Engineer: The target is the heme-degrading monooxygenase HmoA from Geodermatophilaceae: MPVIPDLPWTTDRTVEGPGVVLLTELRLRRLTDVPAFFAASLAIRRQVAGSPGARSLLLRAQPLARAFTTVSWWDDEAAVRAFARTDPHRSAMRRWAPRLRSFGNRTLPGDGAAPSVDGARAAAAAPTV

The starting design is a 65-residue minibinder: DFDEEEEEELREIERKMYEMFEKHGIPPDEDDDDDDFDEDVLAELFTYQYSLFLDFLERVRRRRR

A model of the two together, with the target as the first chain:
Amino acid sequence: MPVIPDLPWTTDRTVEGPGVVLLTELRLRRLTDVPAFFAASLAIRRQVAGSPGARSLLLRAQPLARAFTTVSWWDDEAAVRAFARTDPHRSAMRRWAPRLRSFGNRTLPGDGAAPSVDGARAAAAAPTV
Amino acid sequence: DFDEEEEEELREIERKMYEMFEKHGIPPDEDDDDDDFDEDVLAELFTYQYSLFLDFLERVRRRRR
């Protein structure tokens, strides 16, 4: 199976401090929804790039698994919430929610560097106490 | 935000993918994924879609200075 490289975006702003990481993992119900969802995900990626407080984003598409993973890095949780309540993300969530087989969304403390998908997954899975 | 022209380019890529699905006998409304779809054909189609998206993103980047 061919590997689809992650799609990155990184801000030109100077950023300081650990920030906040948002890990979103989802799986669609149908393979035939993949082309439309993939297109919608690029619009969301563009929205992130224009959102106040956004630092970076990686999009990982695994179309044969119907799986899409995003890892984004933000100044703070308020920036994440403002992004989430703004179109096209807000409308996309309402449109796509019934077509998801699974959906996971985790906010994690940043560590001062742009996160990776594998790093964020590891941080989300680690026991903390 | 993508402008209206860029949004139309995205819709064109999406339409092209669904035309190719139809051409290969892959119905868009079936939700049972364990049906007998040719996995190699799907992998090629999705790789092609990815290449179209990369070209699109490069065009957008080129125009943004």
């Amino acid at each position: 199976m061919p590997v689809i490289p992650d799609l990155p975006w990184t801000t030109d702003r100077t950023v300081e401090g650990p920030g906040v990481v948002l890990l979103t993992e989802l799986r669609l119900r149908r393979l035939t929804d993949v082309p439309a969802f993939f297109a919608a995900s690029l619009a969301i990626r563009r929205q992130v790039a224009g959102s106040p407080g956004a630092r970076s984003l990686l999009l990982r598409a695994q179309p044969l698994a119907r799986a899409f993973t995003t890892v984004s890095w933000w100044d703070d949780e308020a920036a994440v919430r403002a992004f989430a309540r703004t179109d096209p993300h807000r409308s996309a969530m309402r449109r796509w929610a019934p077509r998801l087989r699974s959906f996971g969304n985790r906010t994690l403390p940043g560590d001062g560097a742009a996160p990776s998908v594998d790093g964020a997954r590891a941080a989300a899975a680690a026991p903390t106490v | 935000d993508f402008d209206e022209e860029e949004e139309e380019e995205l819709r064109e890529i999406e339409r092209k993918m669904y035309e190719m699905f139809e051409k290969h006998g892959i119905p868009p409304d079936e939700d049972d994924d364990d049906d007998d779809f040719d996995e190699d054909v799907l992998a090629e189609l999705f790789t092609y879609q990815y290449s179209l998206f990369l070209d699109f993103l490069e065009r957008v980047r080129r125009r943004r200075r």

Where does it sit?

Analyst: All structures and outcomes here are computed predictions, untested by experiment. The binder's two helices, joined by an acidic loop, cover a largely nonpolar helical stretch of the target from Leu31 to Ala43. The target's Ile4, Pro5, Leu7, Pro63 and Leu64 extend that surface, and its Arg30, Arg46 and Arg101 lie at the edges.

Engineer: What does Glu14Asp + Tyr18Phe + Arg61Met do?

Analyst: It is predicted to be severely damaging. In the binder's first helix, Glu14 rests on target Ala36, while Tyr18 covers target Pro35 and hydrogen-bonds to the backbone of Thr32 and Ala36. Binder Arg61 has no steady partner. Phenylalanine lacks the hydroxyl for those bonds, a possible cause, but the mutant cannot be placed reliably and the substitutions cannot be separated.

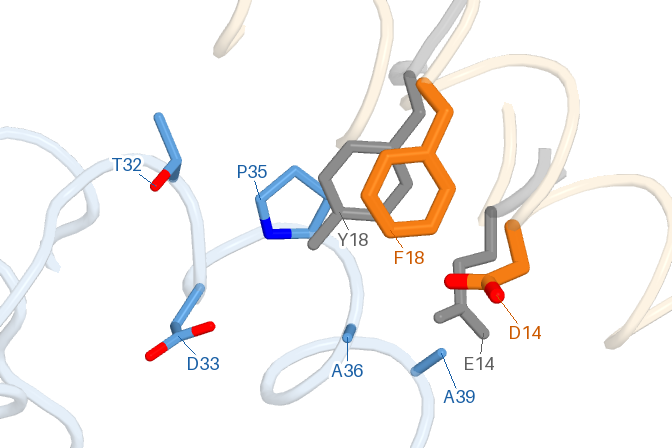
Tyr18Phe and Glu14Asp overlaid on the baseline pose, with old side chains gray, new ones orange, and target residues including Thr32, Pro35 and Ala36 blue. Dashes in these pictures mark polar contacts in a single prediction; the text goes by what most predictions agree on, which may be fewer bonds.

Engineer: And Glu14Arg + Phe53Tyr?

Analyst: That is a poorer predicted binder, with no dependable placement. Phe53, in the binder's second helix, lies against target Phe38, Ala39 and Leu42. A hydroxyl may be costly to bury there, though a long, charged arginine beside target Ala36 could also be responsible.

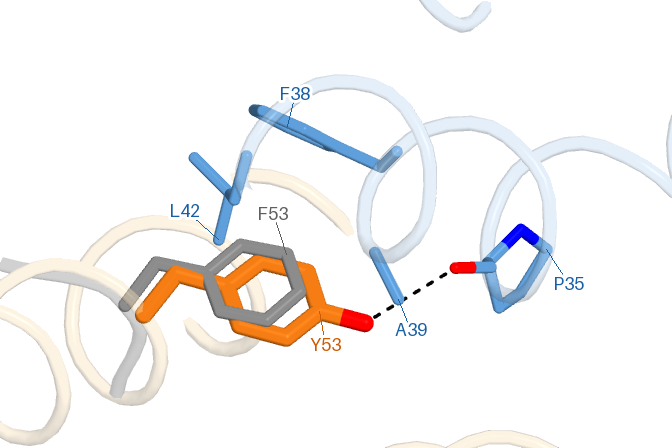
Phe53Tyr beside target Phe38, Ala39 and Leu42.

Engineer: How about Tyr18Asn + Glu30Asp + Asp31Glu?

Analyst: This mutant is predicted to be damaging, and its position is uncertain. Binder loop residues 30 and 31 originally only graze the target around Arg30. I suspect position 18 more, since asparagine has neither tyrosine's reach nor its ring to cover target Pro35.

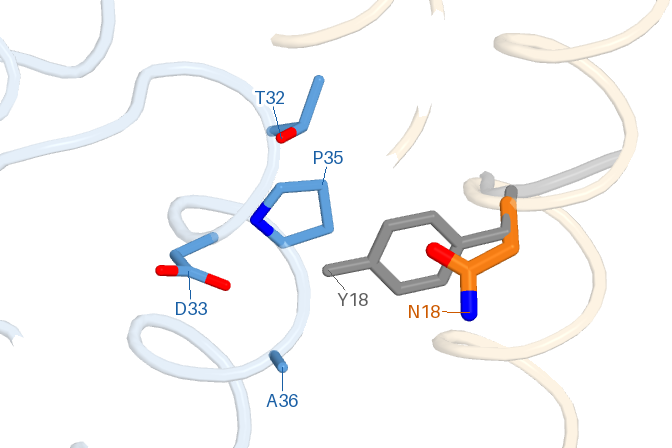
Tyr18Asn near target Thr32, Pro35 and Ala36.

Engineer: What happens with Phe2Tyr + Arg64Lys?

Analyst: The pair is predicted to be advantageous and becomes the baseline. Binder Tyr2 keeps the ring's contacts with target Leu42, Ala43 and Arg46 and adds a hydrogen bond to the Leu42 backbone. Binder Lys64 no longer leans on target Arg46 as arginine does, although the positive charges remain close. Either the new bond or reduced crowding of like charges could help.

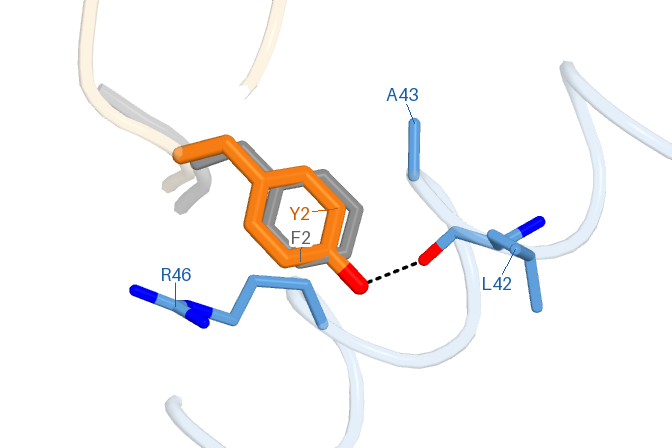
Phe2Tyr with target Leu42, Ala43 and Arg46.

Engineer: On that baseline, what about Asp31Glu + Tyr50Phe?

Analyst: It gives a poorer predicted binder. Tyr50, in the binder's second helix, touches target Ile4, Pro5 and Leu7 and hydrogen-bonds to the Pro5 backbone. Phenylalanine retains those neighbors and adds target Phe38, but loses the bond. Binder Glu31 merely brushes target Arg30, so the missing hydroxyl seems the likelier cause.

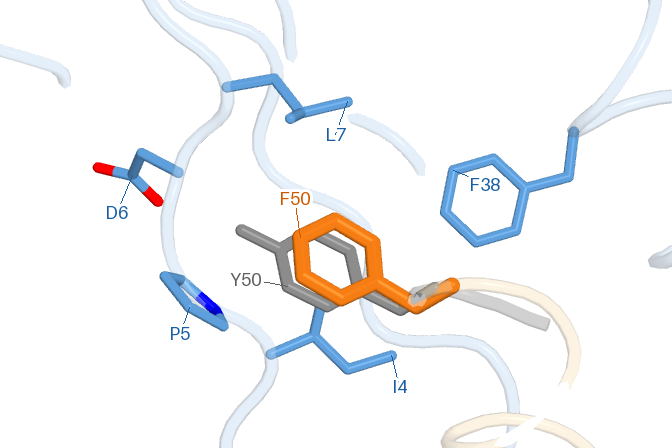
Tyr50Phe among target Ile4, Pro5, Leu7 and Phe38.

Engineer: How does Asp32Tyr + Phe46Trp fare?

Analyst: It is predicted to be very damaging, leaving no reliable arrangement. In the baseline, binder Asp32 forms a salt bridge with target Arg101, and binder Phe46 sits among target Leu31, Val34, Pro35, Pro63 and Leu64. Tyrosine removes the charge, and tryptophan may be too large for that hydrophobic patch.

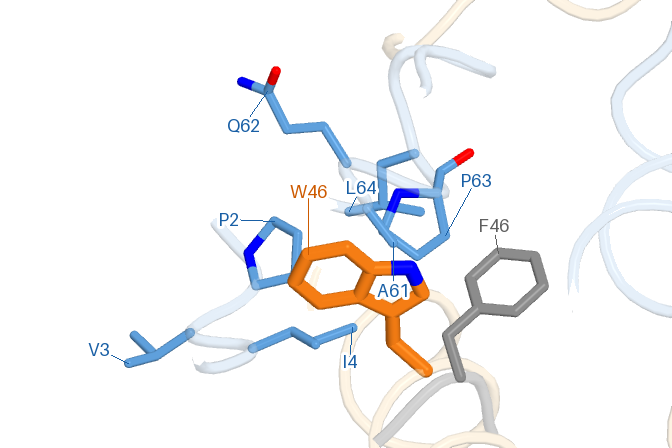
Phe46Trp overlaid on the baseline pose near target Ile4, Pro63 and Leu64.

Engineer: And Leu10Arg + Leu42Met?

Analyst: Predicted binding is far poorer, and the new contacts cannot be trusted. Binder Leu10 normally meets target Leu42, while the binder's own Leu42 meets target Leu31 and Leu64. Arginine brings charge to a nonpolar contact and methionine is more flexible than leucine, so either could loosen the fit.

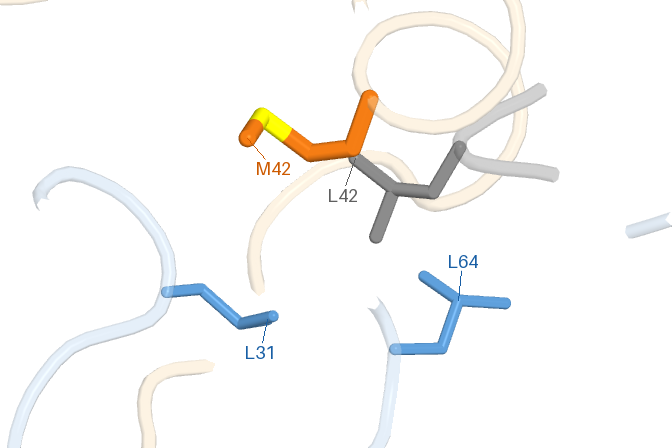
Binder Leu42Met beside target Leu31 and Leu64.

Engineer: What comes of Glu6Leu + Asp32Ser?

Analyst: A much poorer predicted binder, without a settled position. Each substitution removes a baseline salt bridge, from binder Glu6 to target Arg46 and from binder Asp32 to target Arg101. That suggests charge pairing at the rim matters, without showing which pair matters more.

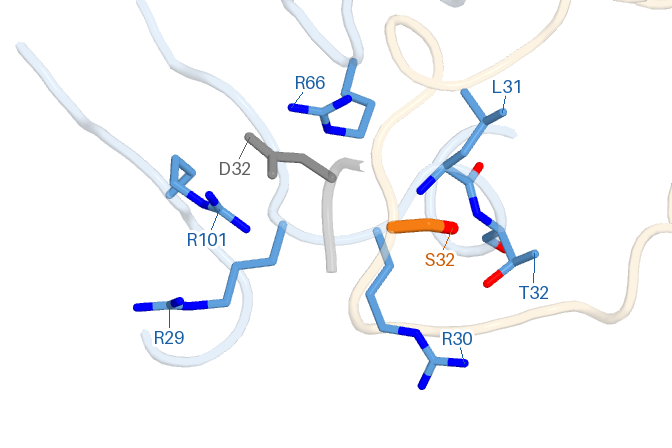
Asp32Ser overlaid on the baseline pose near target Arg30, Arg66 and Arg101.

Engineer: What about Asp1Asn + Tyr50Lys + Val60Glu?

Analyst: Together they are predicted to be highly damaging, and no convincing complex emerges. In the baseline, the backbone of binder Asp1 hydrogen-bonds to target Arg46, which binder Val60 skims. Lysine at 50 would replace an aromatic ring with a charge beside target Ile4 and Leu7, a plausible but unisolated cause.

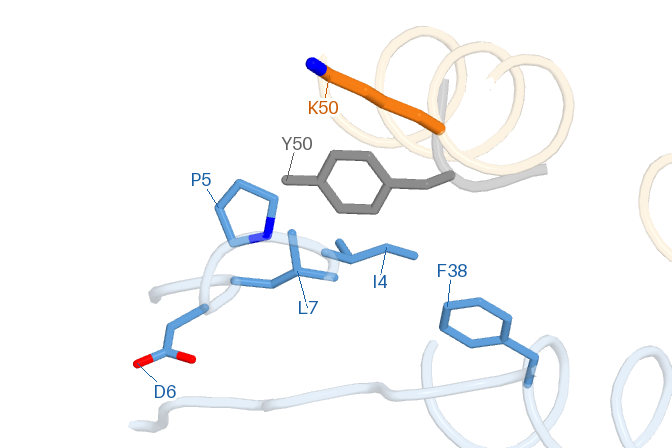
Tyr50Lys near target Ile4, Pro5 and Leu7.

Engineer: How does Asp29Gly + Gln49Met do?

Analyst: It is a better predicted binder, and both substitutions carry forward. Binder Gln49 touches target Pro35 and Phe38 and hydrogen-bonds to the Pro35 backbone. Methionine gives up that bond but also reaches target Val34 and Pro63, which probably suits this hydrophobic surface. In the binder's loop, Gly29 loses a backbone hydrogen bond to target Arg30. Elsewhere, binder Leu10 and Glu14 gain contact with target Ala39, while binder Tyr18 loses its hydrogen bonds, so those appear negotiable.

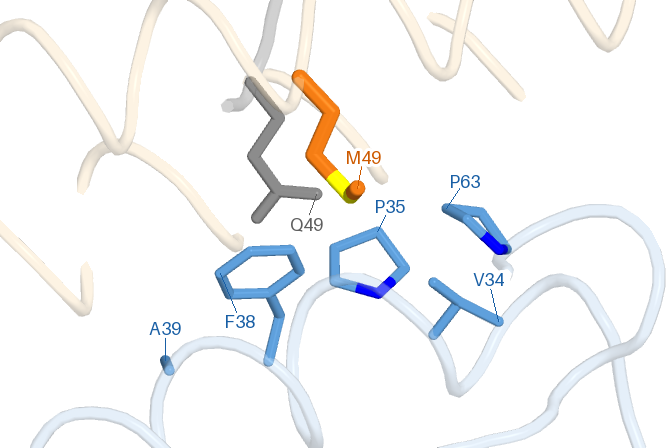
Gln49Met among target Val34, Pro35, Phe38 and Pro63.

Engineer: And Leu10Gln + Asp31Glu + Asp34Ala?

Analyst: These are predicted to be strongly damaging, with the binder's placement unresolved. Binder Asp31 and Asp34 have no stable target contacts beforehand, whereas Leu10 rests on target Ala39. As with arginine, a polar side chain at 10 may suit this surface badly, though the loop changes could contribute.

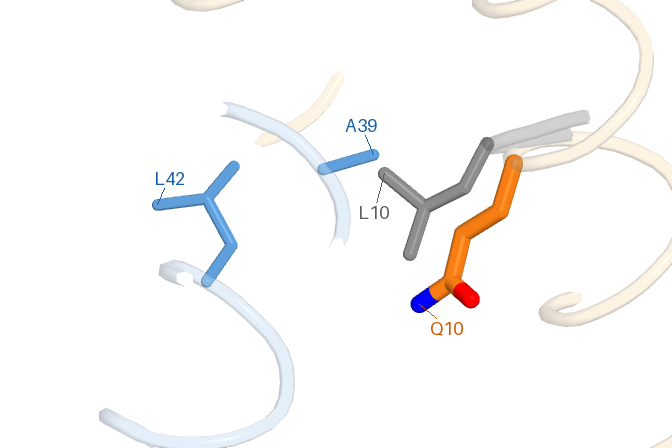
Leu10Gln overlaid on the baseline pose beside target Ala39 and Leu42.

Engineer: What does Glu30Asp + Ala43Glu + Val60Ala give?

Analyst: A far poorer predicted binder. Binder Ala43 touches target Met1, and glutamate extends to target Leu64 too, putting charge against nonpolar side chains. Binder residue 30 still grazes target Arg30, while Ala60 loses a faint contact with target Arg46. Salt bridges appear elsewhere, but binder Tyr2 loses its hold on target Leu42 and Ala43. That loss or the misplaced charge may outweigh them.

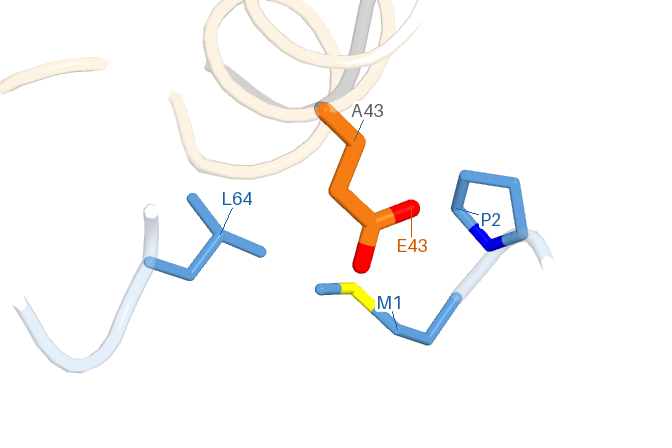
Binder Ala43Glu with target Met1, Pro2 and Leu64.

Engineer: How about Phe21Trp + Leu42Phe?

Analyst: This pair is predicted to be severely damaging. Binder Phe21 lies against target Thr32 and Pro35, and binder Leu42 against target Leu64. Both replacements stay hydrophobic but add bulk, so crowding is a reasonable guess, with no trustworthy mutant structure to confirm it.

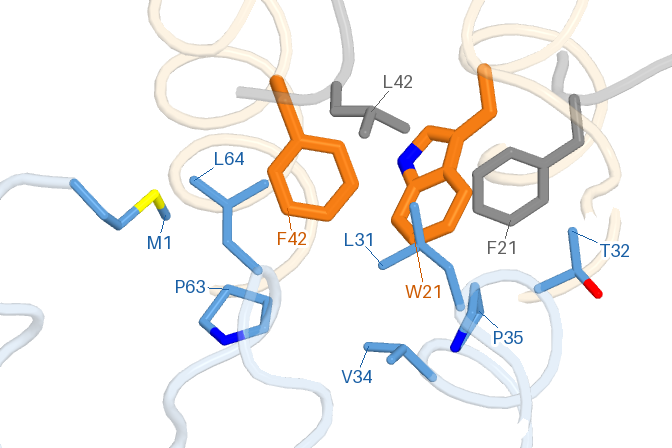
Binder Leu42Phe and Phe21Trp near target Thr32, Pro35 and Leu64.

Engineer: What happens with Met17Ile + Phe46Met?

Analyst: The mutant is a much poorer predicted binder. Binder residue 17 touches target Pro35 either way. Met46 keeps phenylalanine's contacts with target Met1, Leu31, Val34 and Leu64 but loses Pro63, and binder Tyr2 slips off target Leu42 and Ala43. A flexible chain may fill this patch less well than a flat ring.

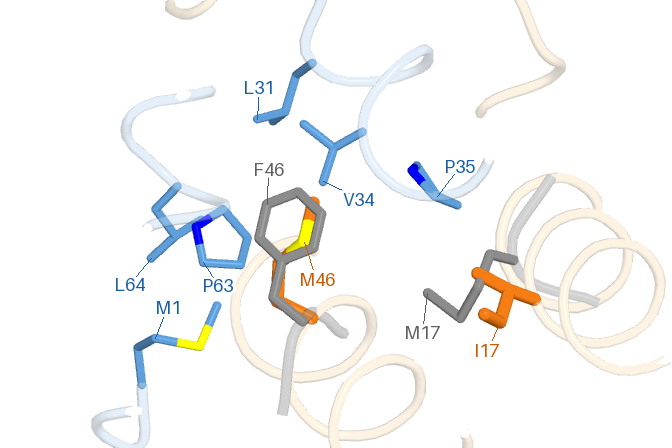
Phe46Met and Met17Ile with target Leu31, Val34, Pro35, Pro63 and Leu64.

Engineer: And Met17Val + Phe46Ile, at the same positions?

Analyst: That too is predicted to be very damaging. Binder Val17 still meets target Pro35, but Ile46 retains only target Pro63 and Leu64, and binder Leu10 and Glu14 lose target Ala39. The shorter, branched isoleucine seems unable to span the patch as phenylalanine does.

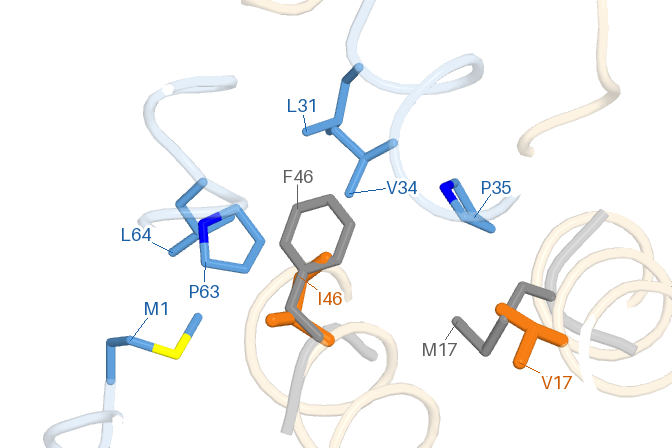
Phe46Ile and Met17Val with target Leu31, Val34, Pro35, Pro63 and Leu64.

Engineer: What about Glu14Val + Met17Ile + Asp31Glu?

Analyst: The combination is predicted to be advantageous and becomes the baseline. Binder Val14 touches target Ala36 and Ala39 more lightly than glutamate does, and Ile17 stays on target Pro35. Binder Glu31 gains a hydrogen bond from its backbone to target Arg30, and binder Tyr18 recovers its bonds to target Thr32 and Ala36. An uncharged residue at 14 may suit the alanines better than glutamate, aspartate or arginine. Still, no substitution is isolated, and Ile17 and Glu31 also occur in poorer mutants.

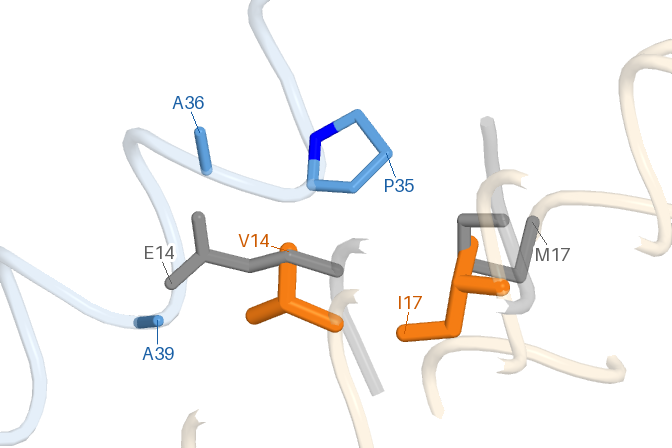
Glu14Val and Met17Ile beside target Pro35, Ala36 and Ala39.

Engineer: How does Asp1Asn + Gly29Asp fare?

Analyst: It is predicted to be tolerated, about level with the baseline, which stays. Binder residue 1 skims the target around Arg46 and Gln47 in either form, and residue 29 shifts a faint contact from target Thr32 to Arg30. Binder Tyr2 loses its bond and contact with target Leu42, so these seem dispensable here. The small effect of restoring Asp29 hints that Met49 drives their earlier joint gain.

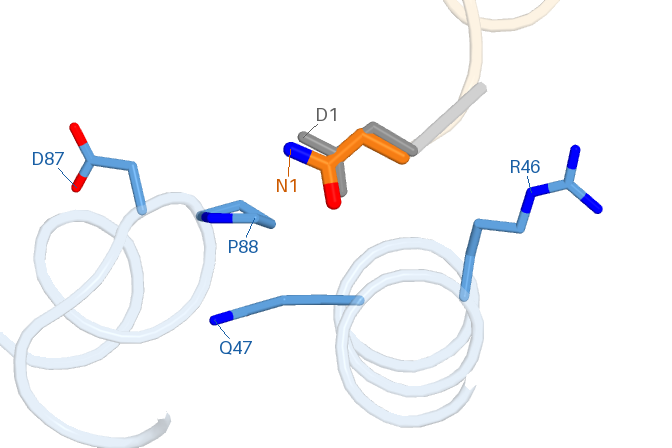
Asp1Asn near target Arg46, Gln47, Asp87 and Pro88.

Engineer: And Leu10Phe + Ala43Glu + Leu57Pro?

Analyst: It is a far poorer predicted binder. Binder Phe10 reaches beyond target Ala39 to Leu42 and Ala43, which binder Tyr2 loses, suggesting competition for space. Binder Glu43 meets target Pro2. Proline at 57 gives up leucine's contacts with target Leu7 and Leu42 and, lacking a backbone amide hydrogen, probably disturbs the second helix.

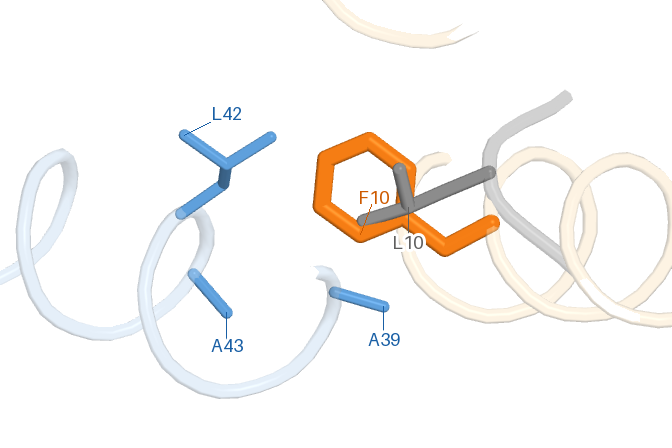
Leu10Phe beside target Ala39, Leu42 and Ala43.

Engineer: Which design is best overall?

Analyst: The one carrying Phe2Tyr + Glu14Val + Met17Ile + Asp29Gly + Asp31Glu + Gln49Met + Arg64Lys. It is a far better predicted binder than the start, with a confidently modelled interface: DYDEEEEEELREIVRKIYEMFEKHGIPPGEEDDDDDFDEDVLAELFTYMYSLFLDFLERVRRRKR

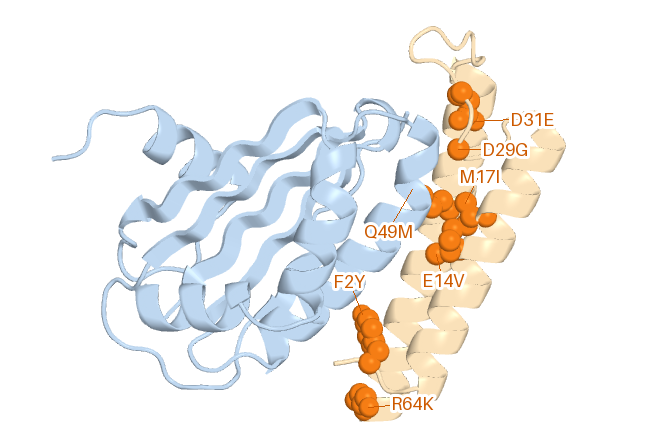
The whole complex, with the target pale blue, the binder pale orange and side chains that differ from the start as orange spheres.

Engineer: What does this target want from a binder?

Analyst: The predictions favor a closely fitted hydrophobic face. On the binder's second helix, that means Leu42 and Phe46 by target Leu64, Met49 and Phe53 around target Phe38, and Leu57 against target Leu7 and Leu42. On the first, it means Leu10 at target Ala39, perhaps a small nonpolar residue at 14, and Ile17 and Phe21 at target Pro35.

They also favor tyrosines at binder positions 2, 18 and 50, combining ring contacts with hydrogen bonds to the target backbone, and an acidic loop near target Arg30 and Arg101. Since the substitutions come in groups, individual blame is tentative. The predictions argue against polar residues at binder position 10, glutamate at 43, extra bulk at 21 and 42, replacing Phe46 or Tyr50, stripping the rim's salt bridges, and proline within the second helix.